# Reshaping a minibinder against pyridoxamine 5'-phosphate oxidase

The target was pyridoxamine 5'-phosphate oxidase from an unclassified member of the Paracoccaceae, possibly just one domain of the protein. Its site combined helix, strand and loop segments, against which a 69-residue minibinder laid two helices. Every structure and outcome here came from a prediction model, and none was measured in a laboratory.

Target sequence: MNISLPKLLDQAWSLLEEGQADGQSPFRLMSLATVDREGQPQARHVVLRGVDRAGENLEFHTDIGSSKCAELQANPQAQLLFWDPDRAIQLRLHARIALRQDAHRDAQWQNVPGPSQIAYGKTPRTGLAIRDAFAYALTPSKSQFMVCSCAVQKLEVLSLKKQHFRAVFQADDRWAGTWLSP

Starting binder: MDIDLMYLNMLKEQAKNTVRYYKEKGDEELYKQQKQILKDLLEEIREYKIKHGYSEEAVMETLEEKKRI

This is the structural model for those sequences.
Amino acid sequence: MNISLPKLLDQAWSLLEEGQADGQSPFRLMSLATVDREGQPQARHVVLRGVDRAGENLEFHTDIGSSKCAELQANPQAQLLFWDPDRAIQLRLHARIALRQDAHRDAQWQNVPGPSQIAYGKTPRTGLAIRDAFAYALTPSKSQFMVCSCAVQKLEVLSLKKQHFRAVFQADDRWAGTWLSP
Amino acid sequence: MDIDLMYLNMLKEQAKNTVRYYKEKGDEELYKQQKQILKDLLEEIREYKIKHGYSEEAVMETLEEKKRI
Repeated sequence: MNISLPKLLDQAWSLLEEGQADGQSPFRLMSLATVDREGQPQARHVVLRGVDRAGENLEFHTDIGSSKCAELQANPQAQLLFWDPDRAIQLRLHARIALRQDAHRDAQWQNVPGPSQIAYGKTPRTGLAIRDAFAYALTPSKSQFMVCSCAVQKLEVLSLKKQHFRAVFQADDRWAGTWLSP
Repeated sequence: MDIDLMYLNMLKEQAKNTVRYYKEKGDEELYKQQKQILKDLLEEIREYKIKHGYSEEAVMETLEEKKRI
């Protein structure tokens, strides 16, 4: 059975959609790499909250006071890394990330369960120095809630099982794709 | 692994830490506020476990933790 570039791209998007739909999917948790003001790479995990295949867009949520928000405001270029250990598939996405505080952000805030809203808002604000390890209070605030819209520009698939293959898909070539040496 | 439940448990642990901190500091107003947050989170976790088919034992564990708050 021959694997094709169109089928592989379809599989990659289907795995991303599974990550949005199923909290047990390994794609629910992704790594985000950014570049800080000094040109240093920065990375952390974020939770995949939205996938819009037709719009070629992913979404995650964060606190506006976080360092990733400042980094993305200065340089919106980022990488998103996904790993599925059972399928032995890695996705690497290059994305341009926009920070949103519009009507869409407002709608997404309403979808956060009330108690979980504490993820967004601390006193003092996220990132500020504190005297003791726990000298902060949980003070949920919509004004701290940031929606990050990730416009996918490039998607690389690496399969590590017995059939090792690698491919790259780009918006510039209308996602036709190219096989790469793995 | 249930990433959504792991995330909820991480939020719960933050609330447990702030409750302990403000109880120790004697800040009654913040202690009560953080304690209410912890109670609400435990209820959300209990409801999540019920909705997602966790065992009766797992659900009762969360209920008993909430009662101890």

Substitutions were always made in the binder, and each mutant was built on and compared with the best design so far. Residues given in three-letter form belong to the target unless marked otherwise.

## The two helices and their ends

The first mutant changed tyrosine 7 to proline and tyrosine 22 to tryptophan, both in the first helix. Position 7 had only grazed the target near Val47 and Arg49, while position 22 lay against Tyr136 and Ala137 and hydrogen-bonded to the Tyr136 backbone. The mutant was predicted to bind more weakly and was dropped. Tryptophan kept that bond, but proline made no steady contact, and the binder's Ile3 lost its backbone bond to Gly23. Proline may have distorted the start of the helix.

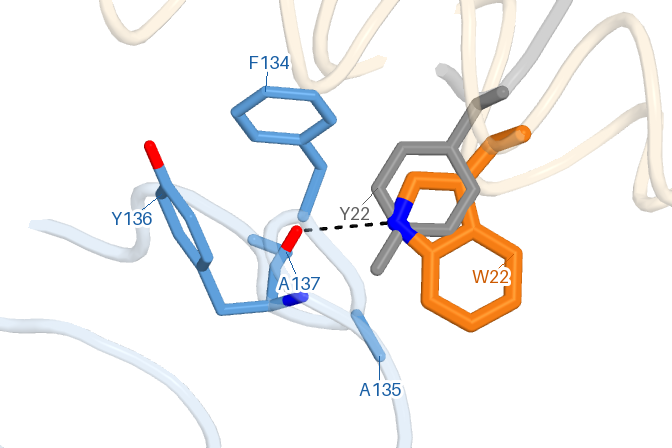
Tyrosine 22 to tryptophan beside Ala135 and Tyr136, with the old side chain gray, the new one orange and target residues blue. Dashes in these pictures mark polar contacts in a single prediction; the discussion ignores those that don't recur across predictions.

In the second helix, leucine 41 to isoleucine altered a residue resting on Pro115 and Ile118. Expected affinity hardly moved, so leucine stayed. Isoleucine reached only Pro115, suggesting that the Ile118 contact mattered little here.

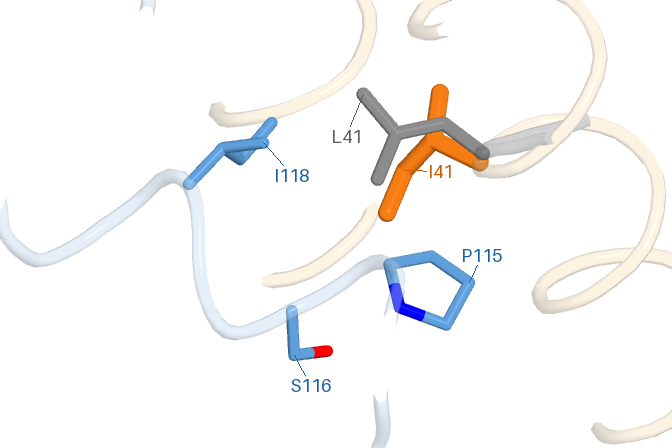
Leucine 41 to isoleucine near Pro115 and Ile118.

Aspartate 4 to glutamate came with threonine 18 to valine. The aspartate had formed a salt bridge with Arg28, and the threonine had touched Tyr136. The pair was level by the score and was not kept. Glutamate reached Arg49 as well as Arg28, and valine still met Tyr136, so the added bridge brought no evident gain.

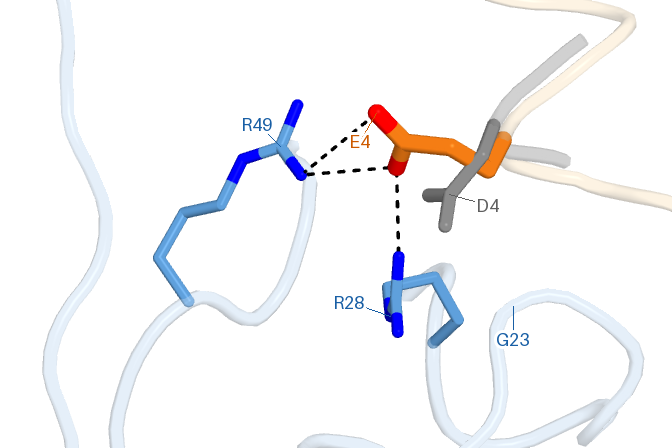
Aspartate 4 to glutamate with Gly23, Arg28 and Arg49.

Aspartate 4 to valine and glutamate 44 to glutamine removed two negative charges: the partner of Arg28, and a second-helix residue that touched Pro113 and Pro115 and hydrogen-bonded to Ser116. This was expected to reduce affinity sharply, and both acids stayed. Glutamine preserved the Ser116 bonds but lost Pro113, while valine could not form a salt bridge. The missing bridge was a plausible cause, though neither substitution was tested alone.

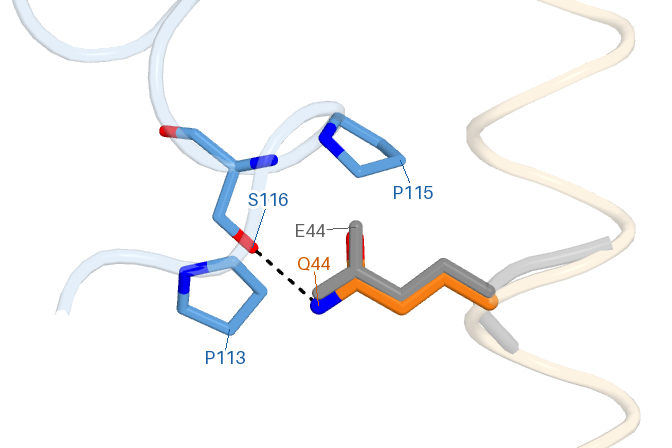
Glutamate 44 to glutamine beside Pro113, Pro115 and Ser116.

## The middle of the interface

Another mutant combined tyrosine 7 to phenylalanine, leucine 11 to phenylalanine and glutamine 34 to asparagine. Position 7 had been marginal, leucine 11 had contacted Ser116, Ile118 and Ala119, and glutamine 34 had bonded to the Leu138 backbone. By the model, it was about as likely to bind, and it was set aside. The new rings met Leu29 and Val47 from position 7 and Ile118 and Ala119 from position 11, but the shorter asparagine lost the backbone bond. Gains and losses may have cancelled.

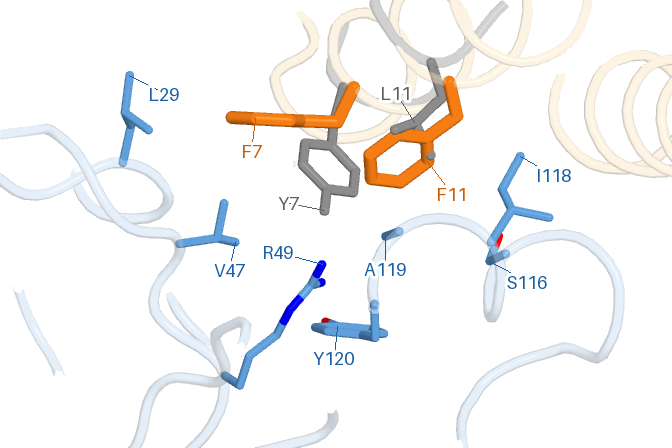
Leucine 11 and tyrosine 7 to phenylalanine near Leu29, Val47, Ile118 and Ala119.

Tyrosine 7 to glycine accompanied glutamine 14 to aspartate. Both old residues had made only glancing contact, the glutamine with Lys122, Tyr136 and Leu138. Predicted binding was essentially unchanged, and neither was adopted. Aspartate formed a salt bridge with Lys122 and a hydrogen bond to Tyr136, while glycine had no lasting contact. Glycine's poor fit to helices might have offset any benefit.

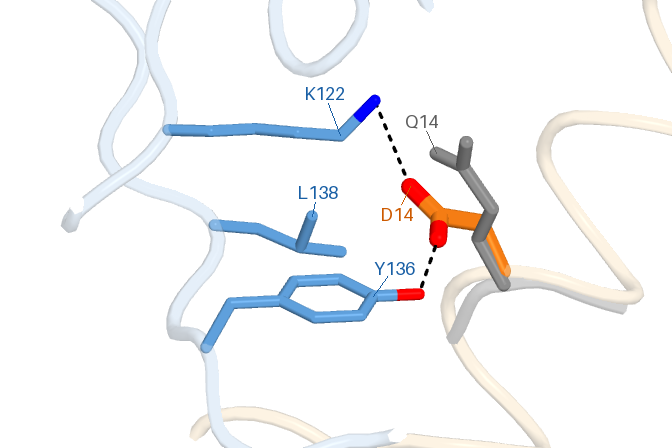
Glutamine 14 to aspartate with Lys122, Tyr136 and Leu138.

Leucine 11 to tryptophan and glutamine 14 to valine replaced the residue on Ser116, Ile118 and Ala119 and its lightly engaged neighbor. The result was inferior by the score and was discarded. Tryptophan extended to Lys122 and Leu138, and valine settled against Tyr136 and Leu138. These added contacts did not explain the decline.

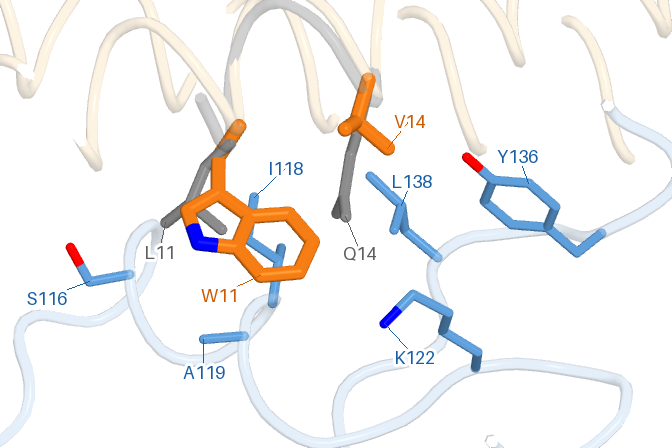
Leucine 11 to tryptophan and glutamine 14 to valine around Ile118, Lys122, Tyr136 and Leu138.

## The flanking polar contacts

Tyrosine 21 to asparagine was paired with glutamate 44 to arginine. The tyrosine had bonded to Asp132 and covered Phe134 and Ala135, and the glutamate had bonded to Ser116. By the model, this mutant was less likely to bind, so it went no further. Asparagine engaged only Phe134, arginine lost the Ser116 bonds, and the binder's Lys25 lay close to the similarly charged Arg131. Any of these could have contributed.

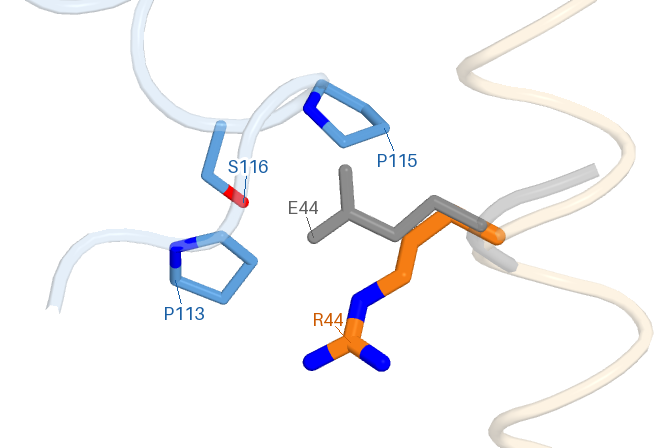
Glutamate 44 to arginine near Pro113, Pro115 and Ser116.

## Around Ile118 and Leu138

Alanine 15 to arginine, leucine 30 to methionine and glutamine 34 to lysine came together. The alanine had brushed Leu138 and the leucine Ala137, while the glutamine had bonded to the Leu138 backbone. Predicted binding was far weaker, and the mutant was rejected. The model could not place the binder with confidence, so no new contacts could be read. Two positive charges beside a hydrophobic patch may have been hard to accommodate.

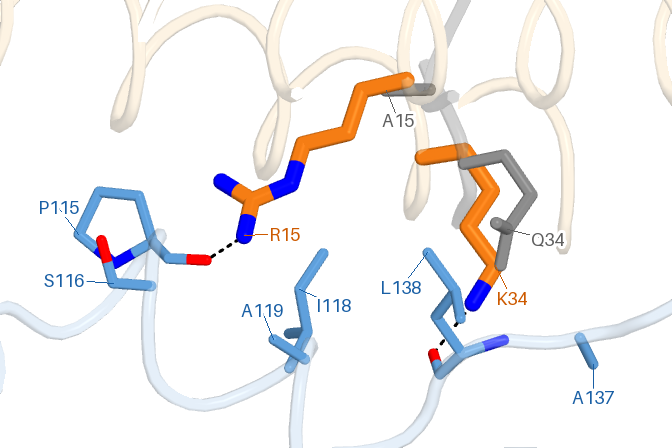
Alanine 15 to arginine and glutamine 34 to lysine, with Ile118, Ala137 and Leu138.

Alanine 15 to leucine, on its own, enlarged the side chain that had barely reached Leu138. This was expected to enhance affinity, and it became the best design so far. Leucine packed against both Ile118 and Leu138, probably filling space that alanine had left open. The gain came even though binder positions 11, 37 and 41 each gave up a contact.

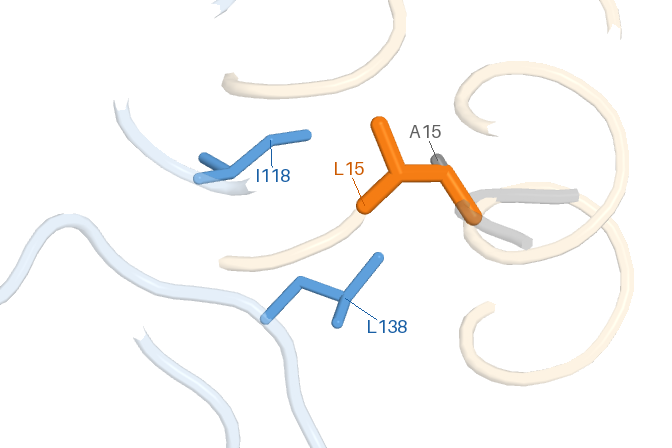
Alanine 15 to leucine with Ile118 and Leu138.

Leucine 15 to alanine, joined by tyrosine 22 to glutamate, took away that leucine and the ring that had met Tyr136. The mutant was predicted to bind more weakly, so both residues were retained. Neither replacement made more than slight contact, and the binder's Tyr21 lost Asp132 and Phe134. Undoing the leucine probably explained at least part of the loss.

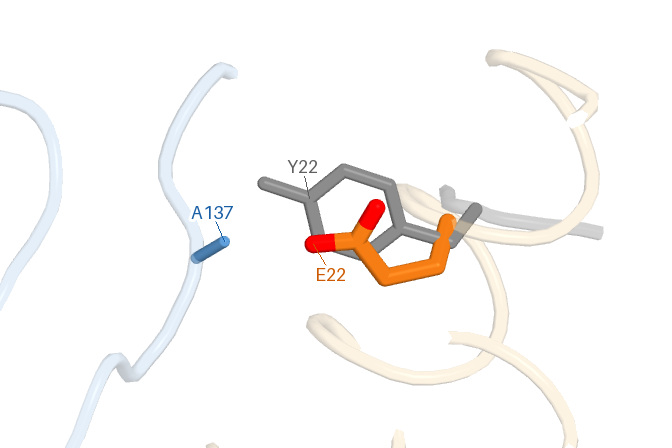
Tyrosine 22 to glutamate near Ala137, with the old binder laid onto the new pose.

## The arginines and the target's backbone

Tyrosine 7 to glutamate, lysine 25 to glutamine and isoleucine 37 to asparagine were made at once. In the best design so far, the tyrosine touched Ala119, the lysine formed a salt bridge with Asp132, and the isoleucine rested on Ile118. The combination was superior by the score, and all three were carried forward. Glutamate paired with Arg49, asparagine bonded to the Leu138 backbone, and glutamine lightly touched Arg131. Better matching of polar groups was a likely reason, but no single substitution could be credited.

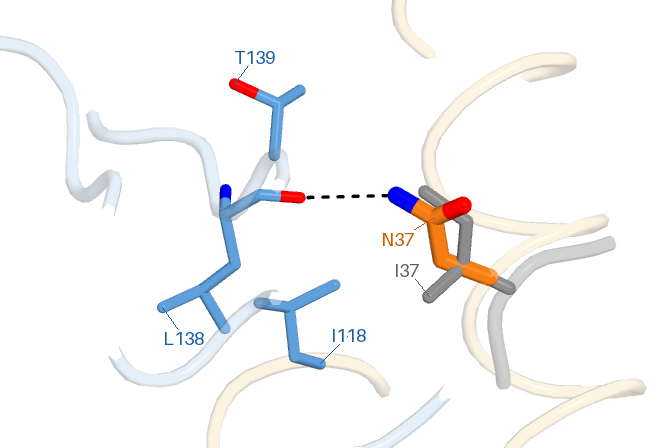
Isoleucine 37 to asparagine near Ile118, Leu138 and Thr139.

Isoleucine 3 to threonine changed a residue that leaned on Arg28 and Leu29 and bonded, backbone to backbone, with Gly23. Expected affinity held steady, and isoleucine remained. Threonine preserved those contacts and added Val47, consistent with a main-chain bond that needed no particular side chain.

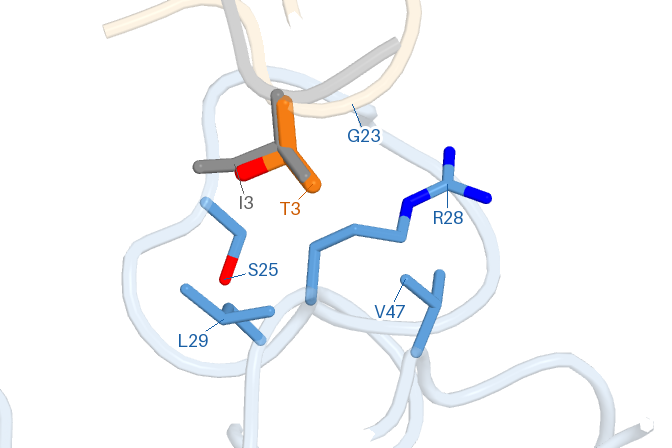
Isoleucine 3 to threonine with Gly23, Arg28, Leu29 and Val47.

## The stretch from Arg131 to Leu138

Threonine 18 to leucine and tyrosine 22 to tryptophan replaced two residues resting on Tyr136, the latter also bonded to its backbone. This mutant was predicted to bind more tightly and became the best design so far. Leucine spanned Phe134, Tyr136 and Leu138, while tryptophan added Ala135 and kept the bond. Broader hydrophobic coverage probably helped. The tryptophan's success in this company also fitted the idea that proline had harmed the first mutant.

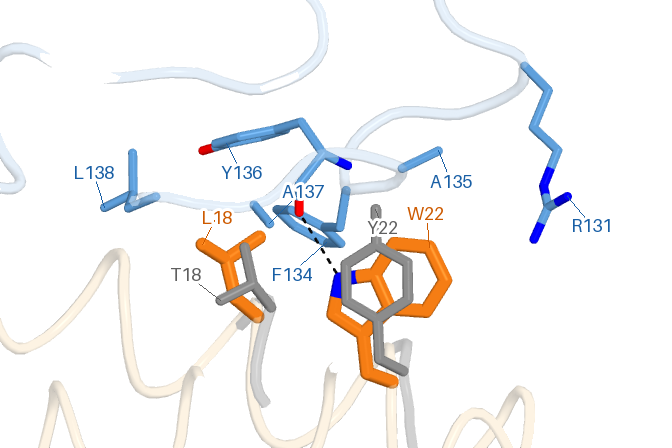
Tyrosine 22 to tryptophan and threonine 18 to leucine along Phe134, Ala135, Tyr136 and Leu138.

Leucine 15 to alanine and leucine 18 to histidine exchanged residues that together covered Ile118, Phe134, Tyr136 and Leu138. By the model, binding became much less likely, and the leucines stayed. Histidine kept the same neighbors, but alanine lost steady contact, and the binder's Leu11 and Trp22 lost packing too. A smaller, more polar core apparently supported the surrounding contacts poorly.

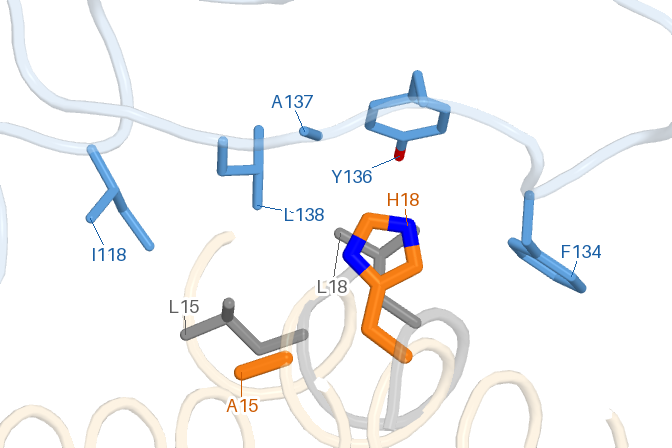
Leucine 18 to histidine and leucine 15 to alanine near Ile118, Phe134, Tyr136 and Leu138.

Tyrosine 21 to phenylalanine removed the hydroxyl from a residue then bonded to Arg131 and Asp132. It was comparable by the score, and tyrosine was kept. The ring still lay on Asp132, Phe134 and Ala135, suggesting that packing mattered more than the lost hydrogen bonds.

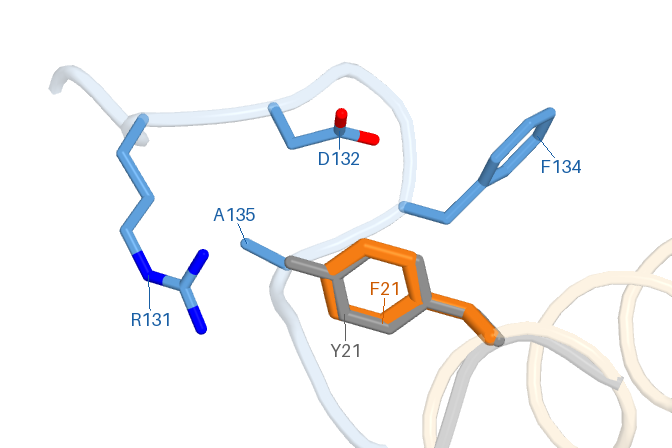
Tyrosine 21 to phenylalanine with Arg131, Asp132, Phe134 and Ala135.

Tyrosine 21 to phenylalanine was then combined with isoleucine 3 to leucine and glutamate 44 to proline. The isoleucine had contacted Gly23 and Arg28, and the glutamate Pro113, Pro115 and Ser116. A large reduction in affinity was expected, and the mutant was dropped. Phenylalanine packed as before and leucine kept the Gly23 bond, but proline touched only Pro115. Since the phenylalanine alone had been neutral, the likeliest cause was proline, which lost the Ser116 bonds and may have disrupted the helix.

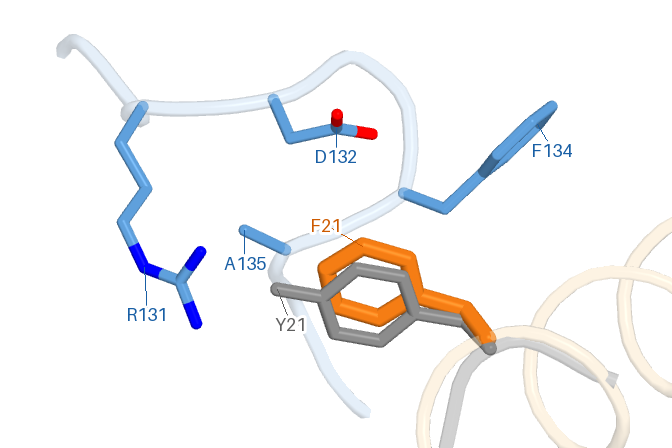
Tyrosine 21 to phenylalanine beside Arg131, Asp132, Phe134 and Ala135.

## What the target wanted from a binder

The best design overall carried glutamate 7, leucine 15, leucine 18, tryptophan 22, glutamine 25 and asparagine 37. It was predicted to bind far more tightly than the starting design, with a confidently modelled interface.

Final binder: MDIDLMELNMLKEQLKNLVRYWKEQGDEELYKQQKQNLKDLLEEIREYKIKHGYSEEAVMETLEEKKRI

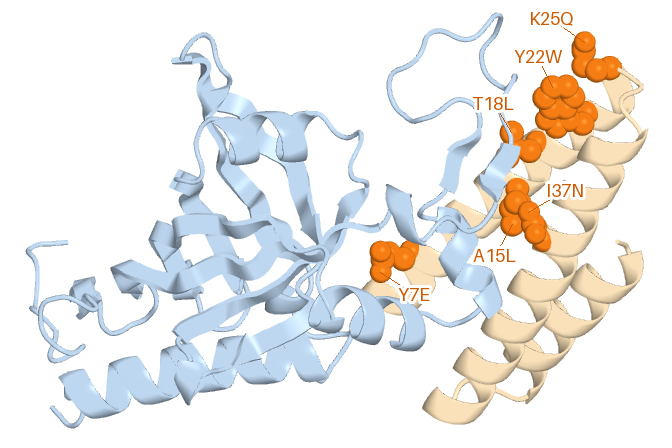
The final complex, with the target pale blue, the binder pale orange and the side chains that differ from the start shown as orange spheres.

The predictions favored a hydrophobic center, with leucines at binder positions 11, 15 and 18 covering Ile118, Phe134, Tyr136 and Leu138, and aromatic rings at 21 and 22 over the stretch around Ala135. Leucine 15 had the clearest support, being the only gain made by a lone substitution.

Around that center, they favored acids at 4 and 7 facing Arg28 and Arg49, amides at 34 and 37 bonding to the Leu138 backbone, and glutamate at 44 meeting Ser116. Positions 3 and 41 tolerated modest changes, and position 21 did not need its hydroxyl.

The mutants predicted to fare worse argued against proline in either helix, positive charges beside Leu138, a small side chain at 15, tryptophan at 11, and giving up the acids at 4 and 44, although these came bundled with other substitutions. Extra contacts alone did not guarantee tighter predicted binding.